# Designing a minibinder for an acidic surface of a sulfurtransferase

A protein surface that mixes carboxylates with small nonpolar side chains poses an awkward chemical problem. Alanines offer little area to bury, while aspartates and glutamates are costly to take out of water without a polar partner. The target here, a sulfurtransferase, presents such a surface to an 86-residue helical minibinder.

Target sequence, possibly one domain of the protein: MALEVNGKTIETDDHGNLADPHTWDQDVAMAIAAADDTMGELTQEHFDVLKYLREEFFNNNGNQPMERQINKDMGKIWGKKISSKDLYNLFPGAPSKQGNRIAGLPYVNRKGGY

Starting binder sequence: SFYAYQINKGKKKLFKKKKGGGKLTKKEEKLRKKKFRLFIKMVVIVKKILKKWVKANGGSEAAKRRAQMRFVIIMEIVVYIIQRMN

Predicted starting complex, target first:
């Protein structure tokens, strides 16, 4: 599978996740989101979450946090209490799976996240 | 999905491979990036407008199908305009 971004072909797996997370940039994120039936415009709050997810993956042994951890950590980053609904407003297709896909990270294939 | 299909269709028209497979110049790369960003921005804007219209019209399956038809027509015009950018 492949995406076309700025005239470059970006490889994806069978789930639509990037094959190589290093081919990601903000234009790639916008293209993935634009093609998603449930996503709206990517705002700074979206990119804040995408940045967090990428940092966890690259700087924390490939960690891809569950929704509860995403909520907790984003609350710290934004300096305010946030709800699960706030994350689902940003990522209606589930913050972990949809967030990781738009962040150009591997498919989240956890038994509990089925 | 509907949007993935329509976006791929638009991309194929906008970003045809260079005949002979030659390397793009810096000017050509800059123009492609500008066209791509504008195309994606227009996709997001048109989606937003039509989703609001569907909601205002009761969210029915008929309204959704009409919005999809309008998306296709509008995006054909958008691609036509973007193709002619310098």

All structures, and the effects of all substitutions, are computed predictions rather than measurements. Each trial modifies the working design, meaning the best sequence so far, and is compared with it.

In the starting model, Tyr3, Ile7 and Lys11 of binder helix 1 lie along target Ala34, Ala35, Asp37 and the strand residue Glu4. On binder helix 2, Lys33, Phe36, Arg37 and Ile40 cover target Val5, Asn6 and the helical stretch from Asp27 to Ala34. Farther along, binder Val44, Lys47 and Lys51 face the acidic loop that follows the target helix.

## Helix 1 and the amino terminus

Trial 1 combines S1A and F2R, and the modelled interface deteriorates sharply. Binder Ser1 originally only grazes target Ala35 and Asp37, and binder Phe2 has no persistent partner. The variant cannot be placed reliably on the target, and the sparse original contacts do not explain so large an effect.

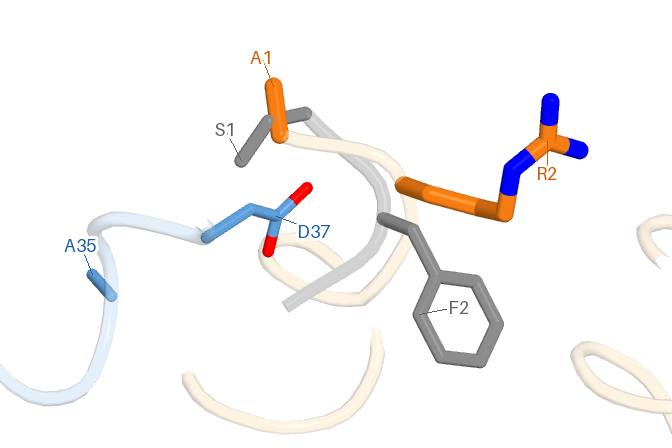
S1A and F2R near target Ala35 and Asp37, with old side chains in gray, new ones in orange and target residues in blue. Only one of the repeated predictions is pictured each time, with dashes for its possible hydrogen bonds; the text follows the consensus of the predictions, so the two can differ.

Trial 2 introduces S1H and A4W, leaving predicted affinity about the same. Binder Ala4 just reaches target Ala35, whereas the larger tryptophan rests against target Met1, Leu3 and Ala35. Binder His1 makes no lasting contact, and Lys33 gains a salt bridge to target Asp27. The added contact brings no evident benefit, so the starting sequence is kept.

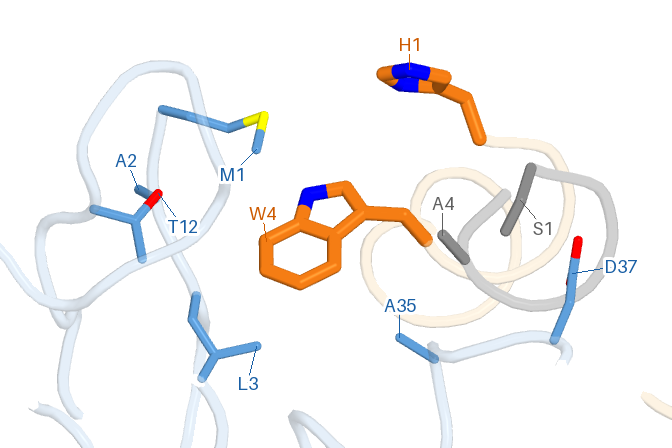
A4W and S1H with target Met1, Ala2, Leu3, Thr12, Ala35 and Asp37.

With I7M and F15N in trial 3, the modelled interface improves. Binder Met7 covers target Ala34 and Ala35, as isoleucine does, but with a more flexible, unbranched side chain. Binder Asn15 replaces an unengaged phenylalanine, touching target Gly7 and hydrogen bonding to its backbone. Elsewhere, binder Arg32 and Val44 gain contact with target Asn6 and Ala34, respectively, while binder Lys11 loses its hydrogen bond to the backbone of target Glu4. Either substitution could be responsible, and both enter the working design.

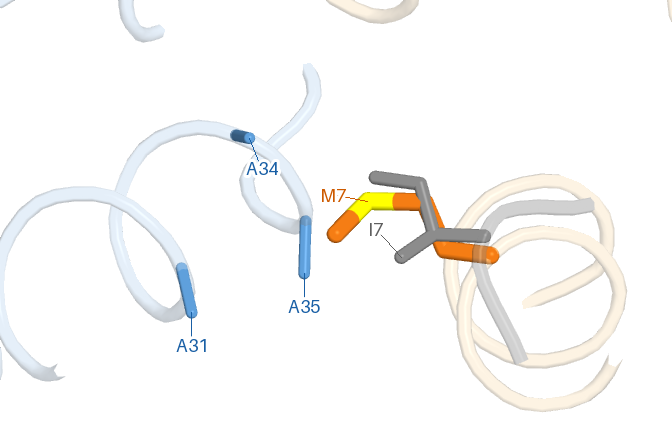
I7M beside target Ala31, Ala34 and Ala35.

Trial 4, Y3F with G10K, makes no appreciable difference to predicted affinity. Binder residue 3 now only brushes target Asp37, with or without its hydroxyl, and the new Lys10 finds no steady partner. Binder Ser1 gains a hydrogen bond to target Asp37, binder Ala4 meets target Ala35, and binder Lys11 recovers its bond to the target backbone. Neither substitution is retained.

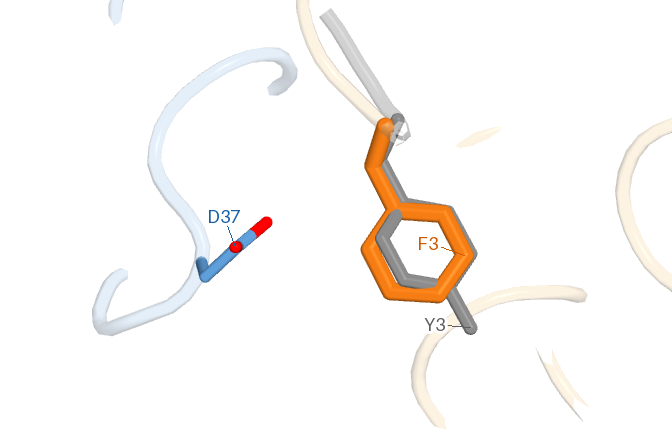
Y3F beside target Asp37.

## Helix 2 at the acidic loop

In trial 5, N15L and K47L give much lower predicted affinity. In the working design, binder Lys47 hydrogen bonds to the backbone of target Ala34 and Asp36 and forms a salt bridge with target Asp37. A leucine side chain can reproduce neither these interactions nor the bond from binder Asn15 to target Gly7. These losses may explain the result, although the variant has no dependable pose to inspect.

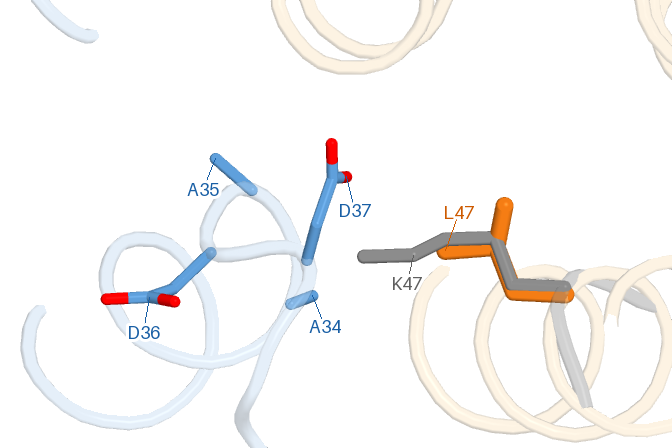
K47L near target Ala34, Ala35, Asp36 and Asp37, with the variant superimposed on the earlier design's pose.

Trial 6 pairs K47Y with K51Y, and the modelled interface deteriorates severely. The substitutions remove the ammonium groups of binder Lys47 and of Lys51, which bonds to the backbone of target Asp37. Again, no reliable binding arrangement emerges. Lysine suits the end of a helix, where free carbonyls and nearby carboxylates favor a positively charged donor. Loss of Lys47 is thus a plausible common cause in trials 5 and 6, though neither isolates it. Both lysines stay.

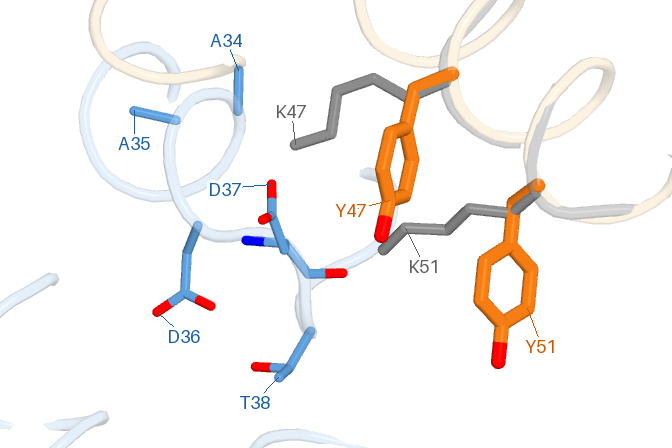
K47Y and K51Y near target Ala34 through Thr38, with the variant superimposed on the earlier design's pose.

## The target strand and its neighboring helix

Trial 7 makes K33I and F36L, and predicted affinity is lower. Beforehand, binder Lys33 touches target Asn6 and pairs with Asp27, while binder Phe36 lies against target Val5 and Asp27. The variant gives up both a charge and a broad aromatic face. Its placement is uncertain, so its contacts cannot show which loss matters more, and it is set aside.

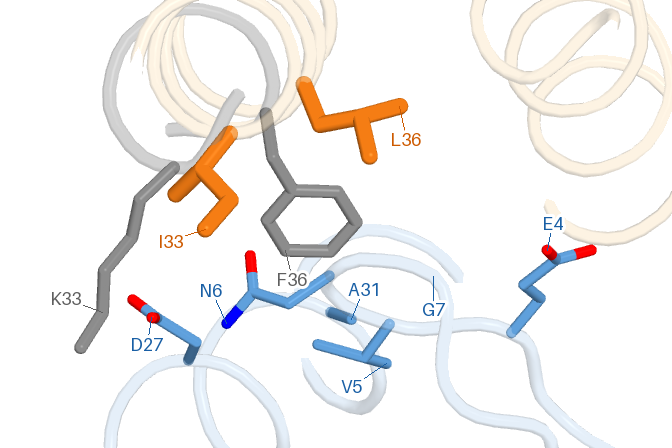
F36L and K33I with target Glu4 through Gly7, Asp27 and Ala31.

Trial 8 brings K11L and N15G, and the modelled interface improves greatly. Binder Leu11 lies against target Glu4, as the lysine does, while binder Gly15 gives up the contact and hydrogen bond with target Gly7. Other parts of helix 1 become engaged: binder Ala4 meets target Ala35, binder Asn8 bonds to the backbone of target Ala2, and binder Lys12 leans on target Glu4. Binder Arg37 loses its packing against target Asp27.

Leucine may suit the methylene groups of the glutamate, and the pair may let helix 1 settle better along the strand, but their contributions cannot be separated. The hydrogen bond acquired in trial 3 is evidently dispensable in this setting. Both substitutions join Met7 in the working design.

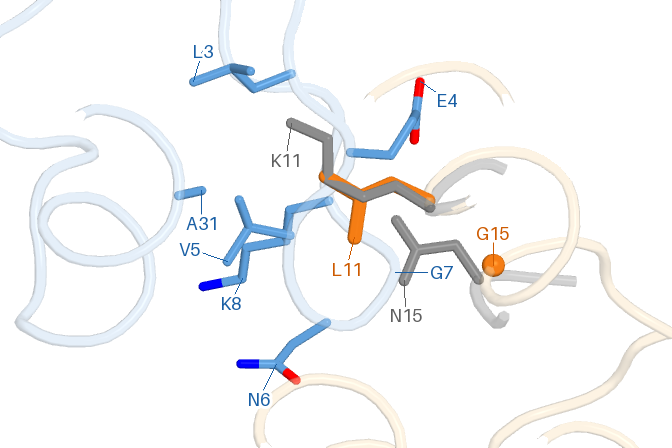
K11L and N15G with target Leu3 through Lys8 and Ala31.

After A4P and K12R in trial 9, predicted affinity is essentially unchanged. Each new side chain keeps its predecessor's partner, target Ala35 for proline and target Glu4 for arginine. Binder Tyr5 and Val44 also reach target Met1 and Gly40, respectively, and binder Lys51 forms a salt bridge with target Asp37. These additions yield no net gain, and the working design stands.

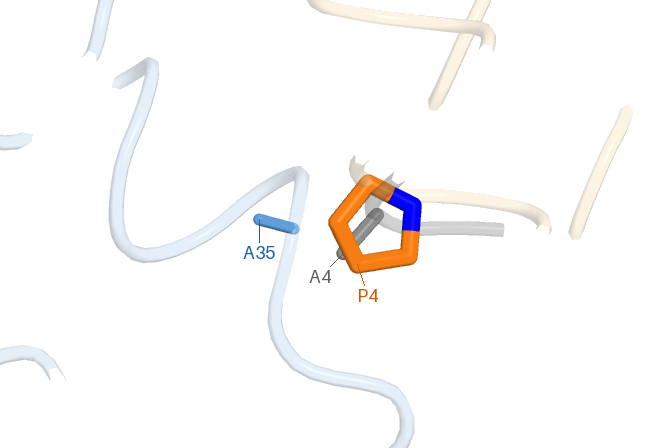
A4P beside target Ala35.

The substitutions in trial 10 are A4S and V44I, and the modelled interface holds steady. Binder Ser4 still meets target Ala35, and binder Ile44, one carbon larger than valine, keeps target Ala34 and Glu41 as neighbors. Binder Asn8 gains contact with target Leu3 as binder Ile40 loses target Met30. Both substituted positions appear tolerant, but neither change is carried forward.

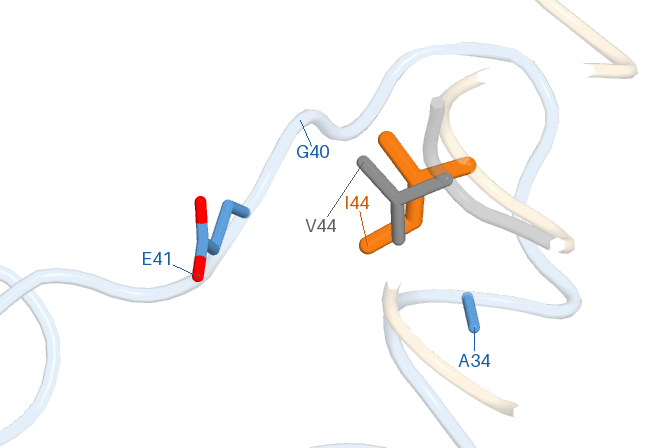
V44I with target Ala34, Gly40 and Glu41.

## The face and periphery of helix 2

Trial 11 combines R32S with F36N and lowers predicted affinity. In the working design, binder Arg32 lies against target Asn6 and Gly7 and bonds to the Asn6 backbone; serine scarcely reaches that loop. Binder Phe36 spans target Val5, Asn6, Asp27 and Ala31, whereas asparagine contacts only Asn6, adding a hydrogen bond to its backbone.

Some contacts appear elsewhere, but binder Ala4 and Ile40 lose target Ala35 and Ala34, respectively, and binder Lys47 loses its salt bridge. A local hydrogen bond seems a poor exchange for a ring that bridges the target's strand and helix, although R32S may contribute. The pair is discarded.

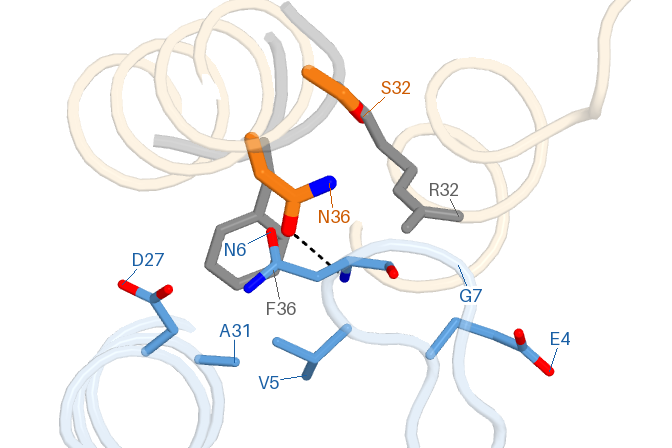
F36N and R32S with target Glu4 through Gly7, Asp27 and Ala31.

K26E and N86Q, in trial 12, leave the modelled interface much as it is. Neither binder position engages the target before or after substitution, which probably explains why even a charge reversal is tolerated. The working design is unchanged.

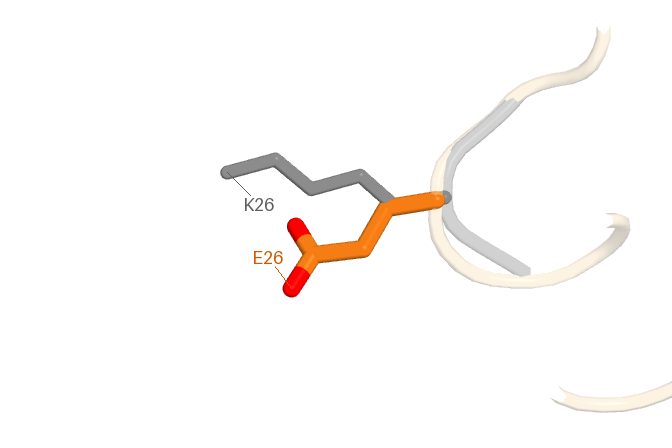
K26E, with no target residue close enough to be drawn.

Trial 13 introduces R32V and K33Q with little effect on predicted affinity. Binder Val32 retains contact with target Asn6 but loses the backbone bond and the contact with target Gly7. Binder Gln33 replaces the salt bridge to target Asp27 with a hydrogen bond and also touches target Asn6. Although not adopted, this variant suggests that neither positive charge is essential, making binder Phe36 the likelier source of the losses in trials 7 and 11.

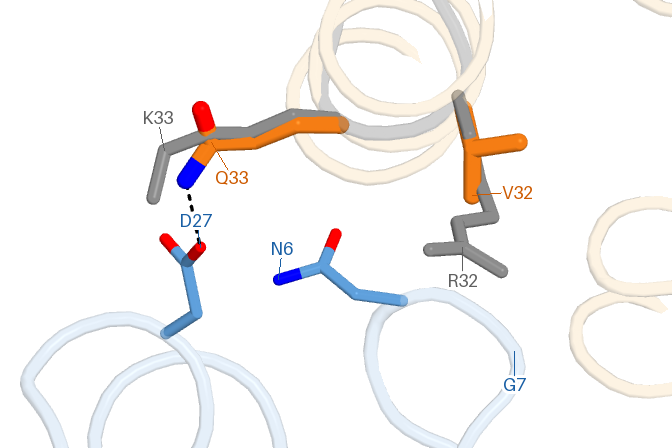
R32V and K33Q with target Asn6, Gly7 and Asp27.

When trial 14 makes K33T and F36R, the modelled interface deteriorates markedly. Binder Thr33 loses the salt bridge to target Asp27 and only skims target Asn6. Binder Arg36 keeps Asn6 alone among the ring's target partners and does not pair with Asp27. Binder Arg32 also loses its hold on target Asn6, and contacts shift around target Ala34 and Ala35. Despite the nearby carboxylate, position 36 appears to favor nonpolar bulk over positive charge.

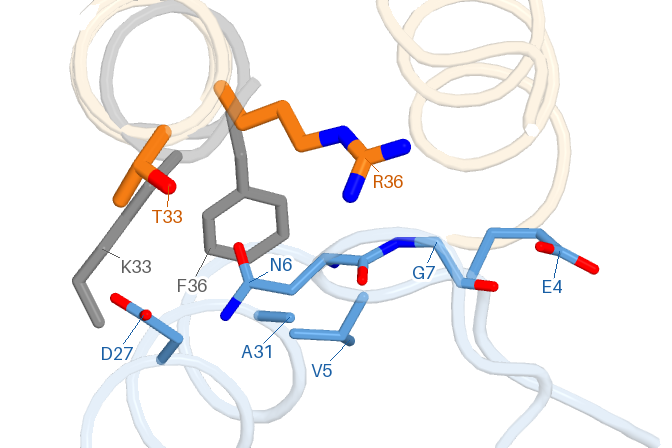
F36R and K33T with target Glu4 through Gly7, Asp27 and Ala31.

In trial 15, S1D accompanies F36R, and predicted affinity is far lower. Binder Lys33 is intact this time, yet the variant has no well-defined position on the target. Because binder Ser1 only grazes target Ala35 and Asp37, loss of the Phe36 packing is the simpler explanation, though trial 1 cautions against dismissing the amino terminus. Neither Arg36 variant is kept.

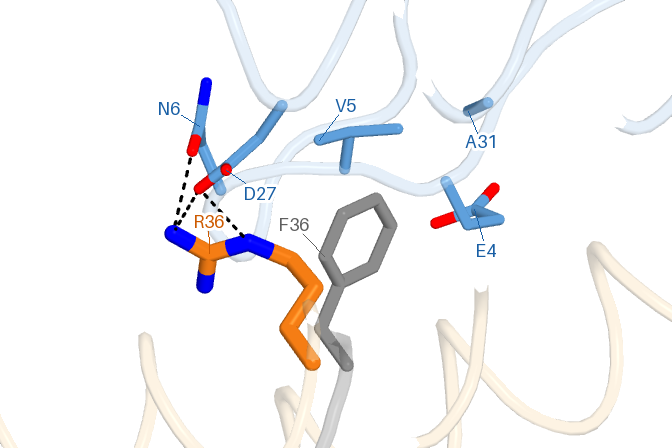
F36R with target Glu4, Val5, Asn6, Asp27 and Ala31.

Trial 16 tests K33G and V44N, and predicted affinity stays roughly level. Binder Gly33 cannot pair with target Asp27, and binder Asn44 makes only glancing contact with target Ala34, Gly40 and Glu41 in place of valine's packing. Binder Lys47 loses its salt bridge to target Asp37, while binder Lys41 gains one to target Glu41. The new pairing may compensate, or the lost contacts may contribute little. The substitutions are not retained.

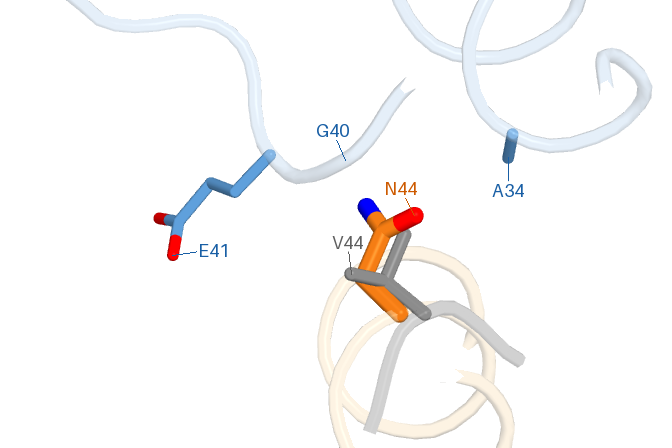
V44N with target Ala34, Gly40 and Glu41.

With K48R and R66K in trial 17, the modelled interface neither improves nor deteriorates appreciably. Both exchanges preserve charge at binder positions, on helices 2 and 3, that have no steady target contact in either form. Binder Asn8 gains contact with target Leu3, but the working design remains in place.

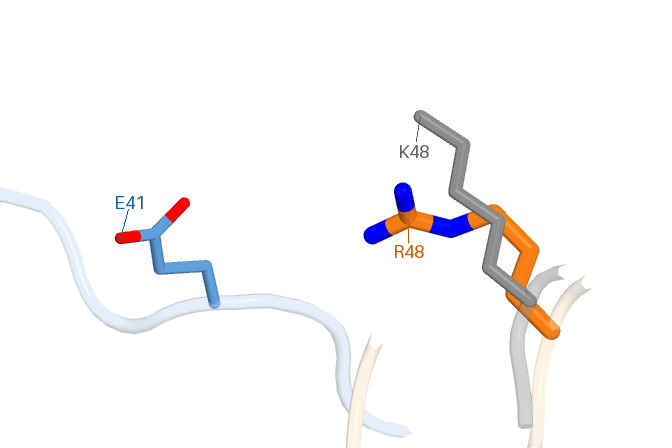
K48R near target Glu41.

## The interface as a whole

The best design overall is that of trial 8. It differs from the start by I7M, K11L and F15G, and its predicted affinity is much higher, with a confidently modelled interface.

Final binder sequence: SFYAYQMNKGLKKLGKKKKGGGKLTKKEEKLRKKKFRLFIKMVVIVKKILKKWVKANGGSEAAKRRAQMRFVIIMEIVVYIIQRMN

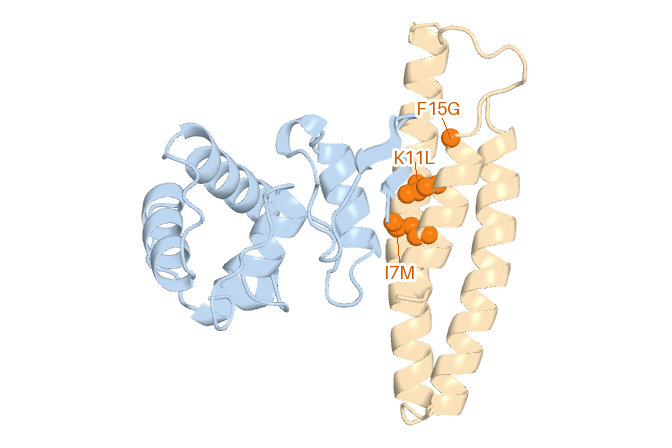
The final complex, with the target in pale blue, the binder in pale orange and side chains that differ from the start as orange spheres.

The predictions favor a nonpolar center bordered by hydrogen bonds to the target backbone. The strongest evidence, though always from paired substitutions, supports an aromatic ring at binder position 36, spanning target Val5 and Ala31, and a lysine at binder position 47, reaching the backbone of target Ala34 and Asp36. Nonpolar binder Met7 and Ile40 cover the target helix's alanines, and binder Arg37 pairs with target Asp27, although positions 37 and 40 are untested. On binder helix 1, the favored combination is Leu11 with Gly15, accompanied by Asn8 and Lys12 contacts along the target strand.

Binder positions 4, 32, 33 and 44 accept varied side chains, and extra contacts at the edges do not by themselves raise predicted affinity. The predictions disfavor variants with leucine, asparagine or arginine at binder position 36, those with leucine or tyrosine at 47, and the S1A and F2R pair. Even on this acidic target, they favor positive charge at particular sites, and not at the expense of the central aromatic packing.